Engineer: The target is a cystatin domain-containing protein from the IRL clade: MESNDEEKAYAEYRERSRNLSRFDAIEPPPYMCGGISPLHITNEVRRNLTPLCELALDKYNTEQGTNFVFVDILKSTHQGVAGTNYFMTFRAKSPNCPLVTFQAYVWVKLPCYGGQPVVQSCAIKPT

The starting minibinder is: MELEEYVDHILKLIFEASGNKNPDLKEYKEEFKDKVYEQVKYIKKFKSPKIKERQKEKLKFYIKSMKKYFEELEKQ

Backbone model:
């Protein structure tokens, strides 16, 4: 009986997830290993994620020769790995330009390893 | 190869890769191991062969991915 409910939940999750990127992931069924799930942006989460967005943006600026400055975070998802992956959607601004939406993927290592988070990618969000 | 046999093999490699350089890492590996075996238990509950096989594939990918993350940490 309960396994039938789990199968139904999984099938629904698969269908709803078909065309979603990691940045737009929806809540997976309970006990699903390695799933990417939404991260609600509380004041504490915003405080913790802002430095990650800025780190990713600094890498983008260096690589592309740009000068975007972080404005605000719109949404995030996260994934338990050896540490945490954050898939963040945020806005940034270059002087005299409209706001631009970025997507960044950052790995924050396990607490016992310290050091800087690893910016895996940072790019302007495709339309 | 059976799911449990694959899981046992990859977990053995994960635990053998670093020795005991960082006892906190060993604790996280133990938590990961427990989580993986819990997932094996849940996969056995699925009645649909199609769903069960997909869950097995996802778990194998997850374990392989986690092995890479642990290896990356251990380079430090």
């Amino acid at each position: 009986m309960e396994s039938n409910d789990e199968e139904k939940a999984y099938a629904e999750y698969r269908e709803r997830s078909r065309n979603l990127s990691r940045f737009d992931a929806i809540e997976p069924p309970p006990y699903m290993c390695g799933g990417i799930s939404p991260l609600h942006i509380t004041n504490e989460v915003r405080r913790n994620l802002t430095p990650l967005c800025e780190l990713a943006l600094d890498k983008y600026n260096t690589e592309q020769g740009t000068n975007f400055v972080f404005v605000d975070i719109l949404k995030s998802t996260h994934q338990g790995v050896a540490g945490t992956n954050y898939f963040m959607t945020f806005r940034a601004k270059s002087p005299n330009c409209p706001l631009v939406t970025f997507q960044a993927y950052v790995w924050v290592k396990l607490p016992c390893y310290g050091g800087q988070p690893v910016v895996q990618s940072c790019a302007i969000k495709p339309t | 190869m059976e799911l449990e046999e694959y899981v046992d093999h990859i977990l053995k490699l994960i635990f053998e890769a670093s020795g005991n350089k960082n006892p906190d890492l060993k604790e996280y590996k133990e938590e990961f191991k427990d989580k993986v075996y819990e997932q094996v238990k849940y996969i056995k509950k699925f009645k649909s062969p199609k769903i069960k096989e997909r869950q097995k594939e996802k778990l194998k990918f997850y374990i392989k991915s986690m092995k890479k993350y642990f290896e990356e940490l251990e380079k430090q």

What does the site look like?

Analyst: One end includes the target's Glu6, Glu7, Tyr10 and Arg14, on a helix. Its loop residues Tyr31 to Gly34 form the middle, and its Val81, Trp107, Leu110 and Tyr113 make a largely hydrophobic far end. The binder presents its second and third helices and the loop between them. Every structure here, and every gain, loss or tie, is a computational estimate, with nothing measured.

Engineer: If the first step makes L25Q and Y69H in the binder, what would you anticipate?

Analyst: A large predicted decline. Gln25 still touches the target's Tyr113, but His69 lacks the hydrogen bonds Tyr69 makes to the target's Asn85 and Tyr105. The shorter ring may not reach them, though either change could be responsible.

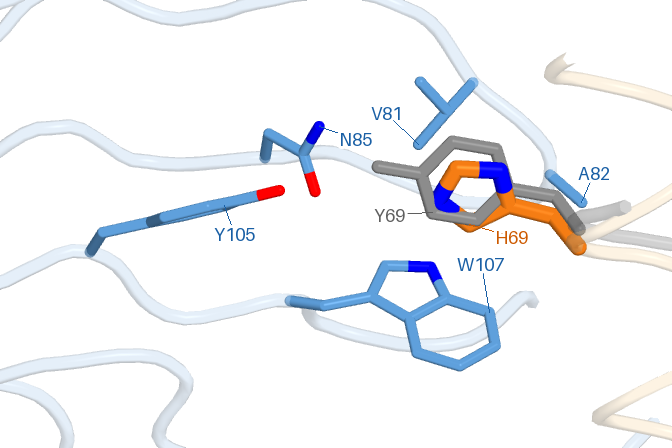
Y69H near the target's Asn85, Tyr105 and Trp107, with the old side chain gray, the new one orange and target residues blue. Here and below, any dashes link polar atoms that lie close in one sampled model; some don't hold up in repeat predictions, and the text doesn't count them.

Engineer: Is L73K an upgrade?

Analyst: No, a large predicted downgrade, with no reliable pose. Leu73, on the third helix, nestles against the target's Trp107, Lys109, Leu110 and Tyr113. Lysine would bring a positive charge into that greasy patch, beside another lysine.

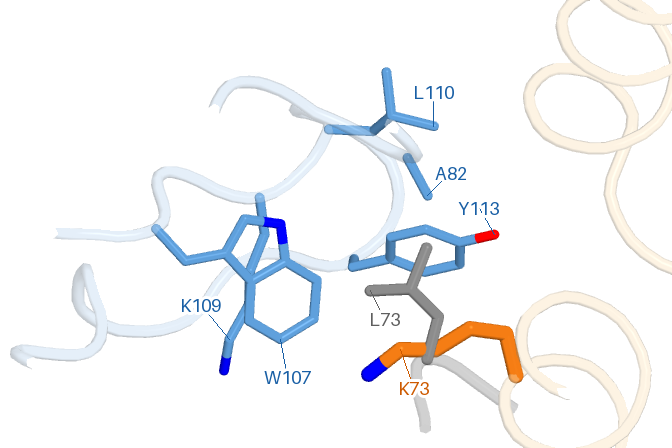
L73K with the target's Trp107, Lys109, Leu110 and Tyr113.

Engineer: Does pairing Y28L with L73M do anything to binding?

Analyst: Yes, it is predicted to weaken it greatly. Tyr28, on the second helix, lies against the target's Leu110 and Cys112, near Leu73's patch. Both replacements are hydrophobic, so shape may matter, but the placement is too uncertain to tell.

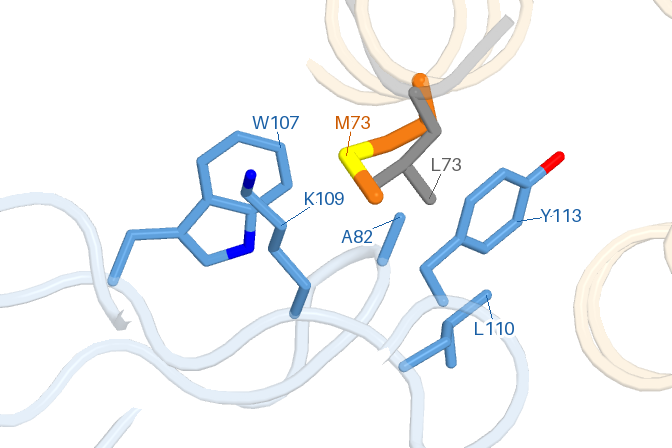
L73M laid onto the earlier pose, by the target's Trp107, Leu110 and Tyr113.

Engineer: Does L59F enhance binding?

Analyst: No, it reduces predicted binding. Both side chains contact the target's Cys33 from the third helix. The ring finds no new partner and may be too bulky.

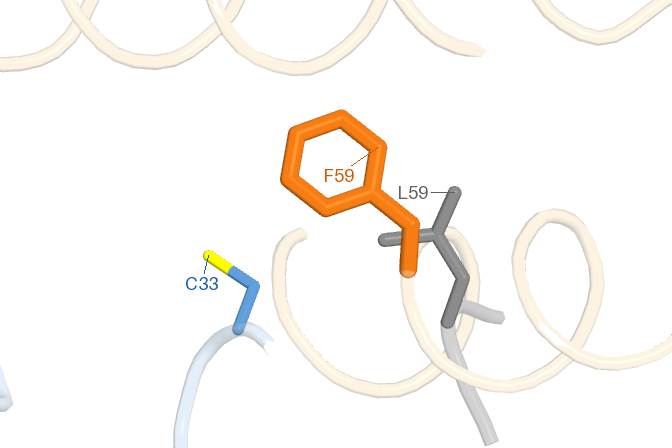
L59F beside the target's Cys33.

Engineer: For my report, what is the expected effect of K47I with Y69K?

Analyst: Expected to diminish binding sharply, leaving no dependable pose. The loop's Lys47 bonds to the target's Glu7 through backbone, which isoleucine could in principle preserve. Lysine at 69 gives up the ring that rests on the target's Val81 and Trp107. Their effects can't be separated.

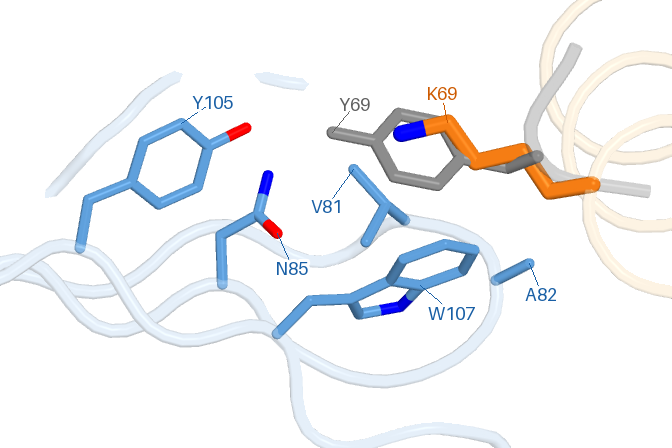
Y69K near the target's Val81, Asn85, Tyr105 and Trp107.

Engineer: Is the I51V variant predicted to bind less well than the running best?

Analyst: No, comparable binding is expected. Ile51, early in the third helix, touches the target's Glu7 and Tyr10, while the smaller valine keeps only Glu7. That trimming seems tolerated, but the starting design remains the running best.

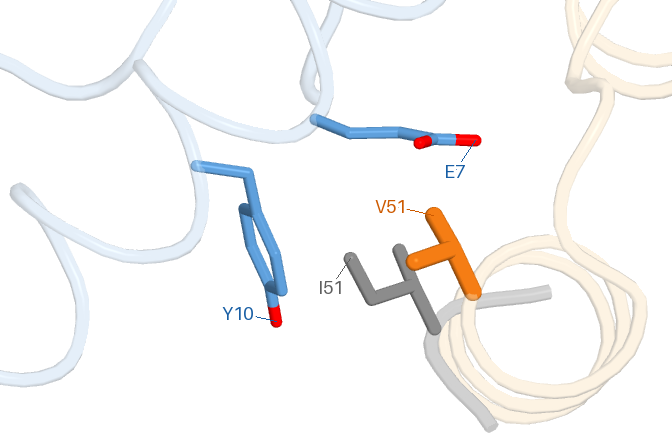
I51V beside the target's Glu7 and Tyr10.

Engineer: What would you anticipate from Q39H?

Analyst: A steep predicted decline, without a trustworthy pose. Gln39 reaches from the second helix to the target's Cys33. A rigid ring may fit that loop less well than a flexible amide.

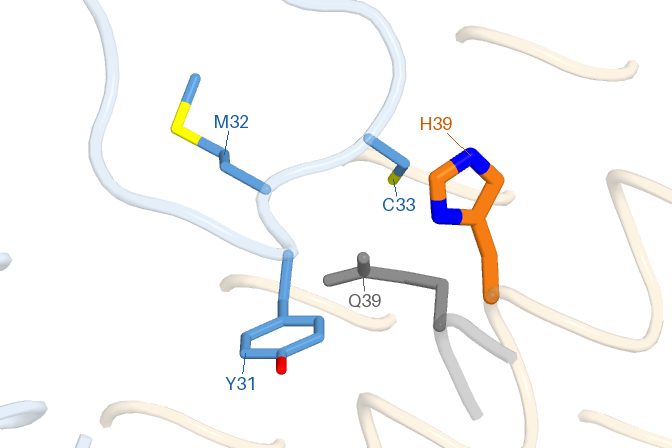
Q39H by the target's Tyr31, Met32 and Cys33.

Engineer: Is F46T with L59Y an upgrade?

Analyst: No, a major downgrade in the model. Phe46 covers the target's Glu6 and Glu7, whereas threonine only grazes Glu6. Tyr59 keeps contact with the target's Cys33. The binder shifts, and its Tyr62 gains a hydrogen bond to the target's Gly80, but its residues 45, 47 and 48 lose backbone bonds to the target's Ser3 and Glu7. The loop's anchoring plausibly matters more.

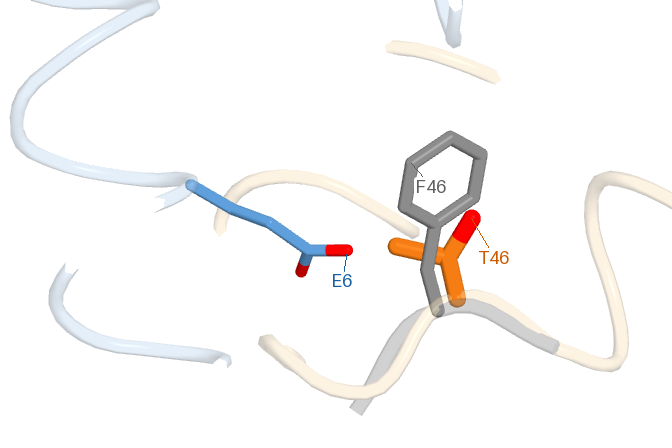
F46T near the target's Glu6, with the old binder laid onto the new pose.

Engineer: Do Y42W and S48L together do anything to binding?

Analyst: Yes, they weaken it heavily in the prediction, and no convincing pose emerges. Tyr42 leans on the target's Tyr31, and Ser48 makes a backbone bond to its Glu7. Either larger replacement could crowd this end.

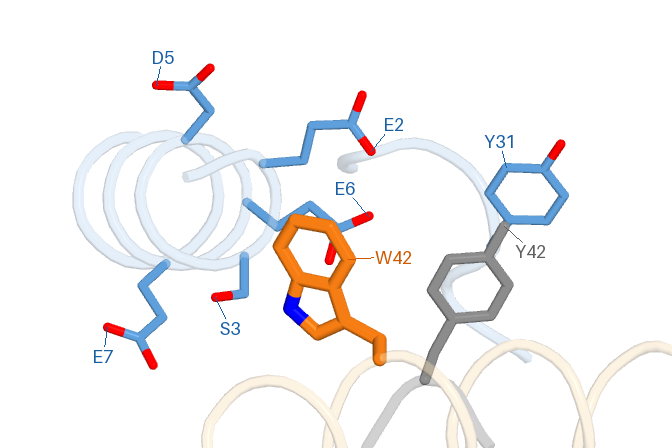
Y42W laid onto the earlier pose, near the target's Glu6, Glu7 and Tyr31.

Engineer: Does the I51M and E72L variant enhance binding?

Analyst: No, predicted binding falls a long way. The original residues touch opposite ends of the site, Ile51 at the target's Glu7 and Tyr10, and Glu72 at its Trp107. The binder moves, neither replacement holds a contact, and Phe46 leaves the target's Glu6. Which change drives this is unclear.

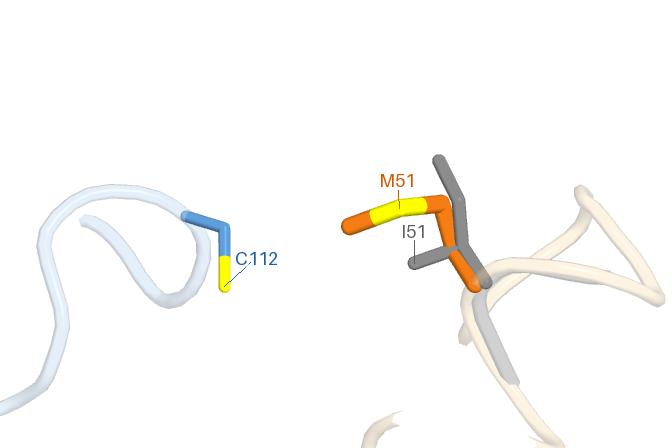
I51M with the target's Cys112, the old binder laid onto the new pose.

Engineer: In short, what is the expected effect of K58D?

Analyst: Expected to enhance binding. Lys58, on the third helix, only brushes the target's Tyr10 and Met32. Aspartate hydrogen-bonds to Tyr10 and forms a salt bridge with the target's Arg14, although the binder's Arg54 stops touching that arginine. Opposite charges probably explain the gain, and this becomes the running best.

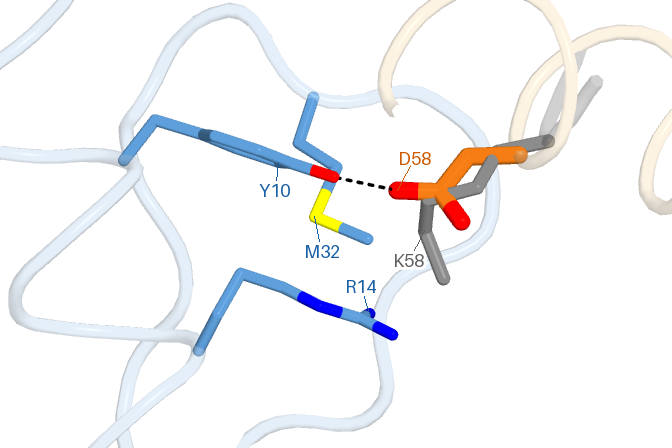
K58D with the target's Tyr10, Arg14 and Met32.

Engineer: Is weaker binding expected with K47L and D58Q?

Analyst: Yes, much weaker binding is predicted, with the pose unresolved. Neutral glutamine cannot keep the salt bridge to the target's Arg14, and leucine removes a positive charge near its Glu7. Both could contribute.

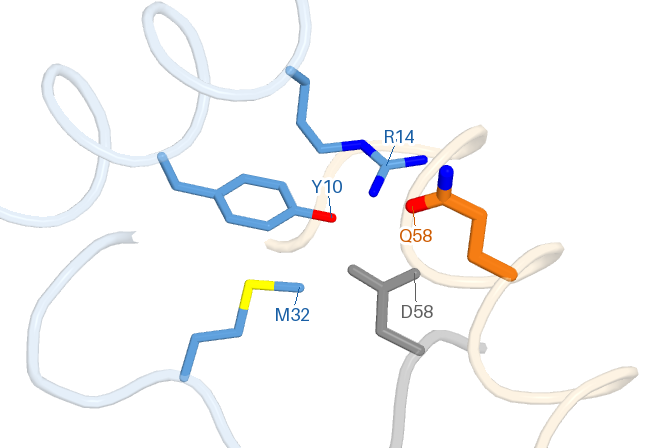
D58Q laid onto the earlier pose, near the target's Tyr10 and Arg14.

Engineer: If you tried L73A, what would you anticipate?

Analyst: A large computed decline. Alanine still meets the target's Trp107 and Tyr113 but loses its Lys109 and Leu110, and the binder's Gln76 loses its hydrogen bond to Lys109. New contacts elsewhere don't compensate, suggesting the patch needs leucine's bulk.

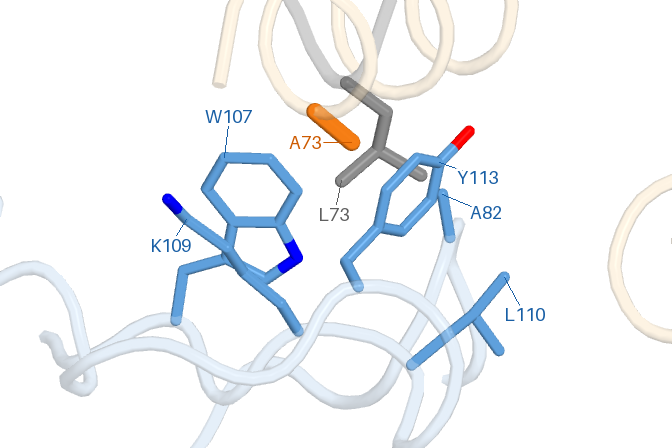
L73A among the target's Trp107, Lys109, Leu110 and Tyr113.

Engineer: Is Y28F with D58E an upgrade?

Analyst: Yes, a predicted upgrade, and both changes carry forward. Phe28, lacking the hydroxyl, keeps the target's Leu110 and adds its Ala82, both nonpolar. The longer Glu58 retains the bonds to the target's Tyr10 and Arg14. The binder's Gln39 also gains contact with the target's Met32 and a hydrogen bond to its Cys33 backbone. Neither change can take sole credit.

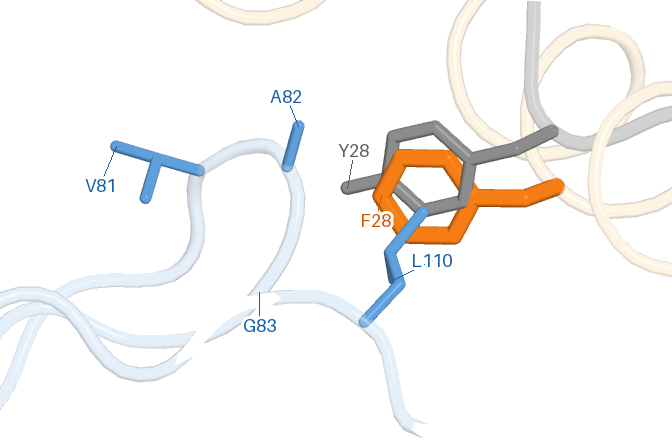
Y28F near the target's Val81, Ala82 and Leu110.

Engineer: Does E58D with Y69K do anything to binding?

Analyst: Yes, it weakens predicted binding. Asp58 keeps its polar partners. Lys69 still lies on the target's Val81 and Trp107 but lacks the bonds to its Asn85 and Tyr105, a plausible cause. However, the binder's Gln39 and Gln55 also lose hydrogen bonds, to the target's Cys33 and Tyr31.

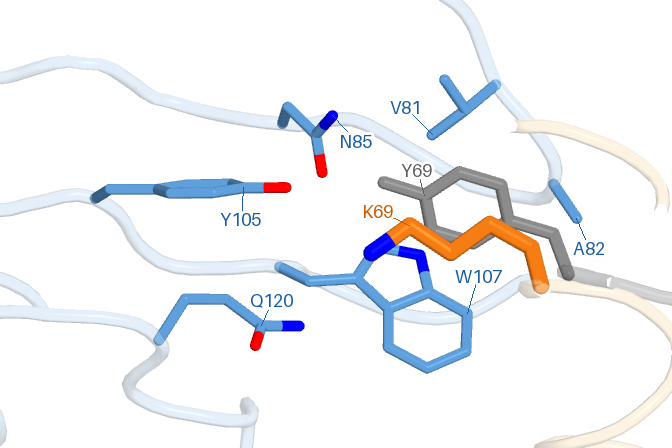
Y69K with the target's Val81, Asn85, Tyr105 and Trp107.

Engineer: Does Q55M with E58D enhance binding?

Analyst: No, predicted binding is about the same, so the running best stands. Met55 stays on the target's Tyr10 but gives up glutamine's hydrogen bond to its Tyr31. Asp58 preserves the salt bridge. Either acid appears workable, which hints that Y69K drives the previous step's loss.

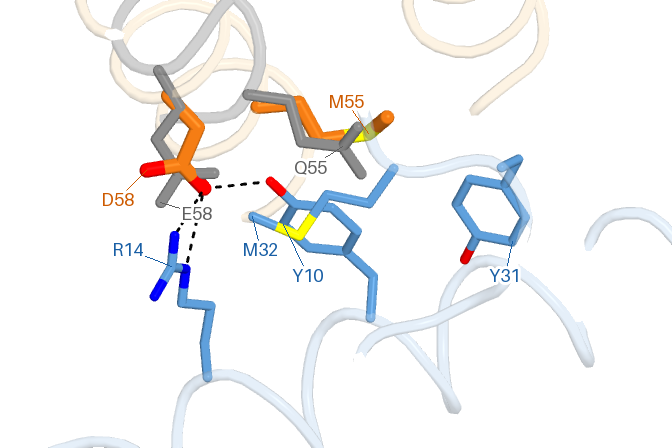
E58D and Q55M by the target's Tyr10, Arg14, Tyr31 and Met32.

Engineer: What is the expected effect of M66S with L73A?

Analyst: Expected to diminish binding severely. Ser66 loses methionine's hold on the target's Val81, and Ala73 keeps only the target's Tyr113. Both strip hydrophobic surface from the third helix, but L73A is costly alone, so serine's share is unknown.

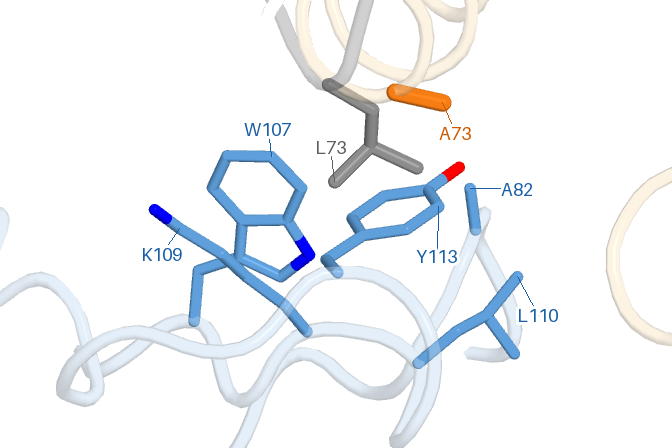
L73A beside the target's Trp107, Leu110 and Tyr113.

Engineer: Which design is best overall?

Analyst: The one with Y28F and K58E, predicted to bind far better than the start, with a confidently modelled interface: MELEEYVDHILKLIFEASGNKNPDLKEFKEEFKDKVYEQVKYIKKFKSPKIKERQKEELKFYIKSMKKYFEELEKQ

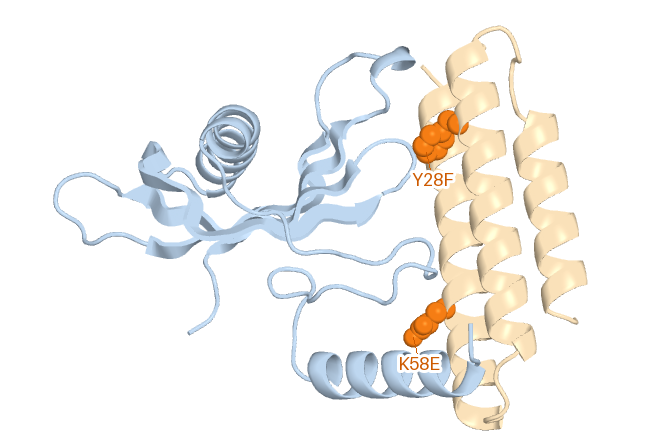
The final complex, with the target pale blue, the binder pale orange and the changed side chains as orange spheres.

Engineer: So what does this target want from a binder?

Analyst: The predictions favor an acid at binder position 58, facing the target's Tyr10 and Arg14, and leucine at 73, filling the patch around its Trp107 and Leu110. They favor Gln39 and Leu59 against the target's Cys33. Evidence from paired changes, which is less certain, supports phenylalanine at 28, tyrosine at 69 for both packing and hydrogen bonds, and an intact binder loop from 46 to 48 against the target's Glu7. Binder positions 51 and 55 allow some variation. The changes to avoid are lysine at 58 or 73, alanine at 73, histidine at 39 and aromatic rings at 59.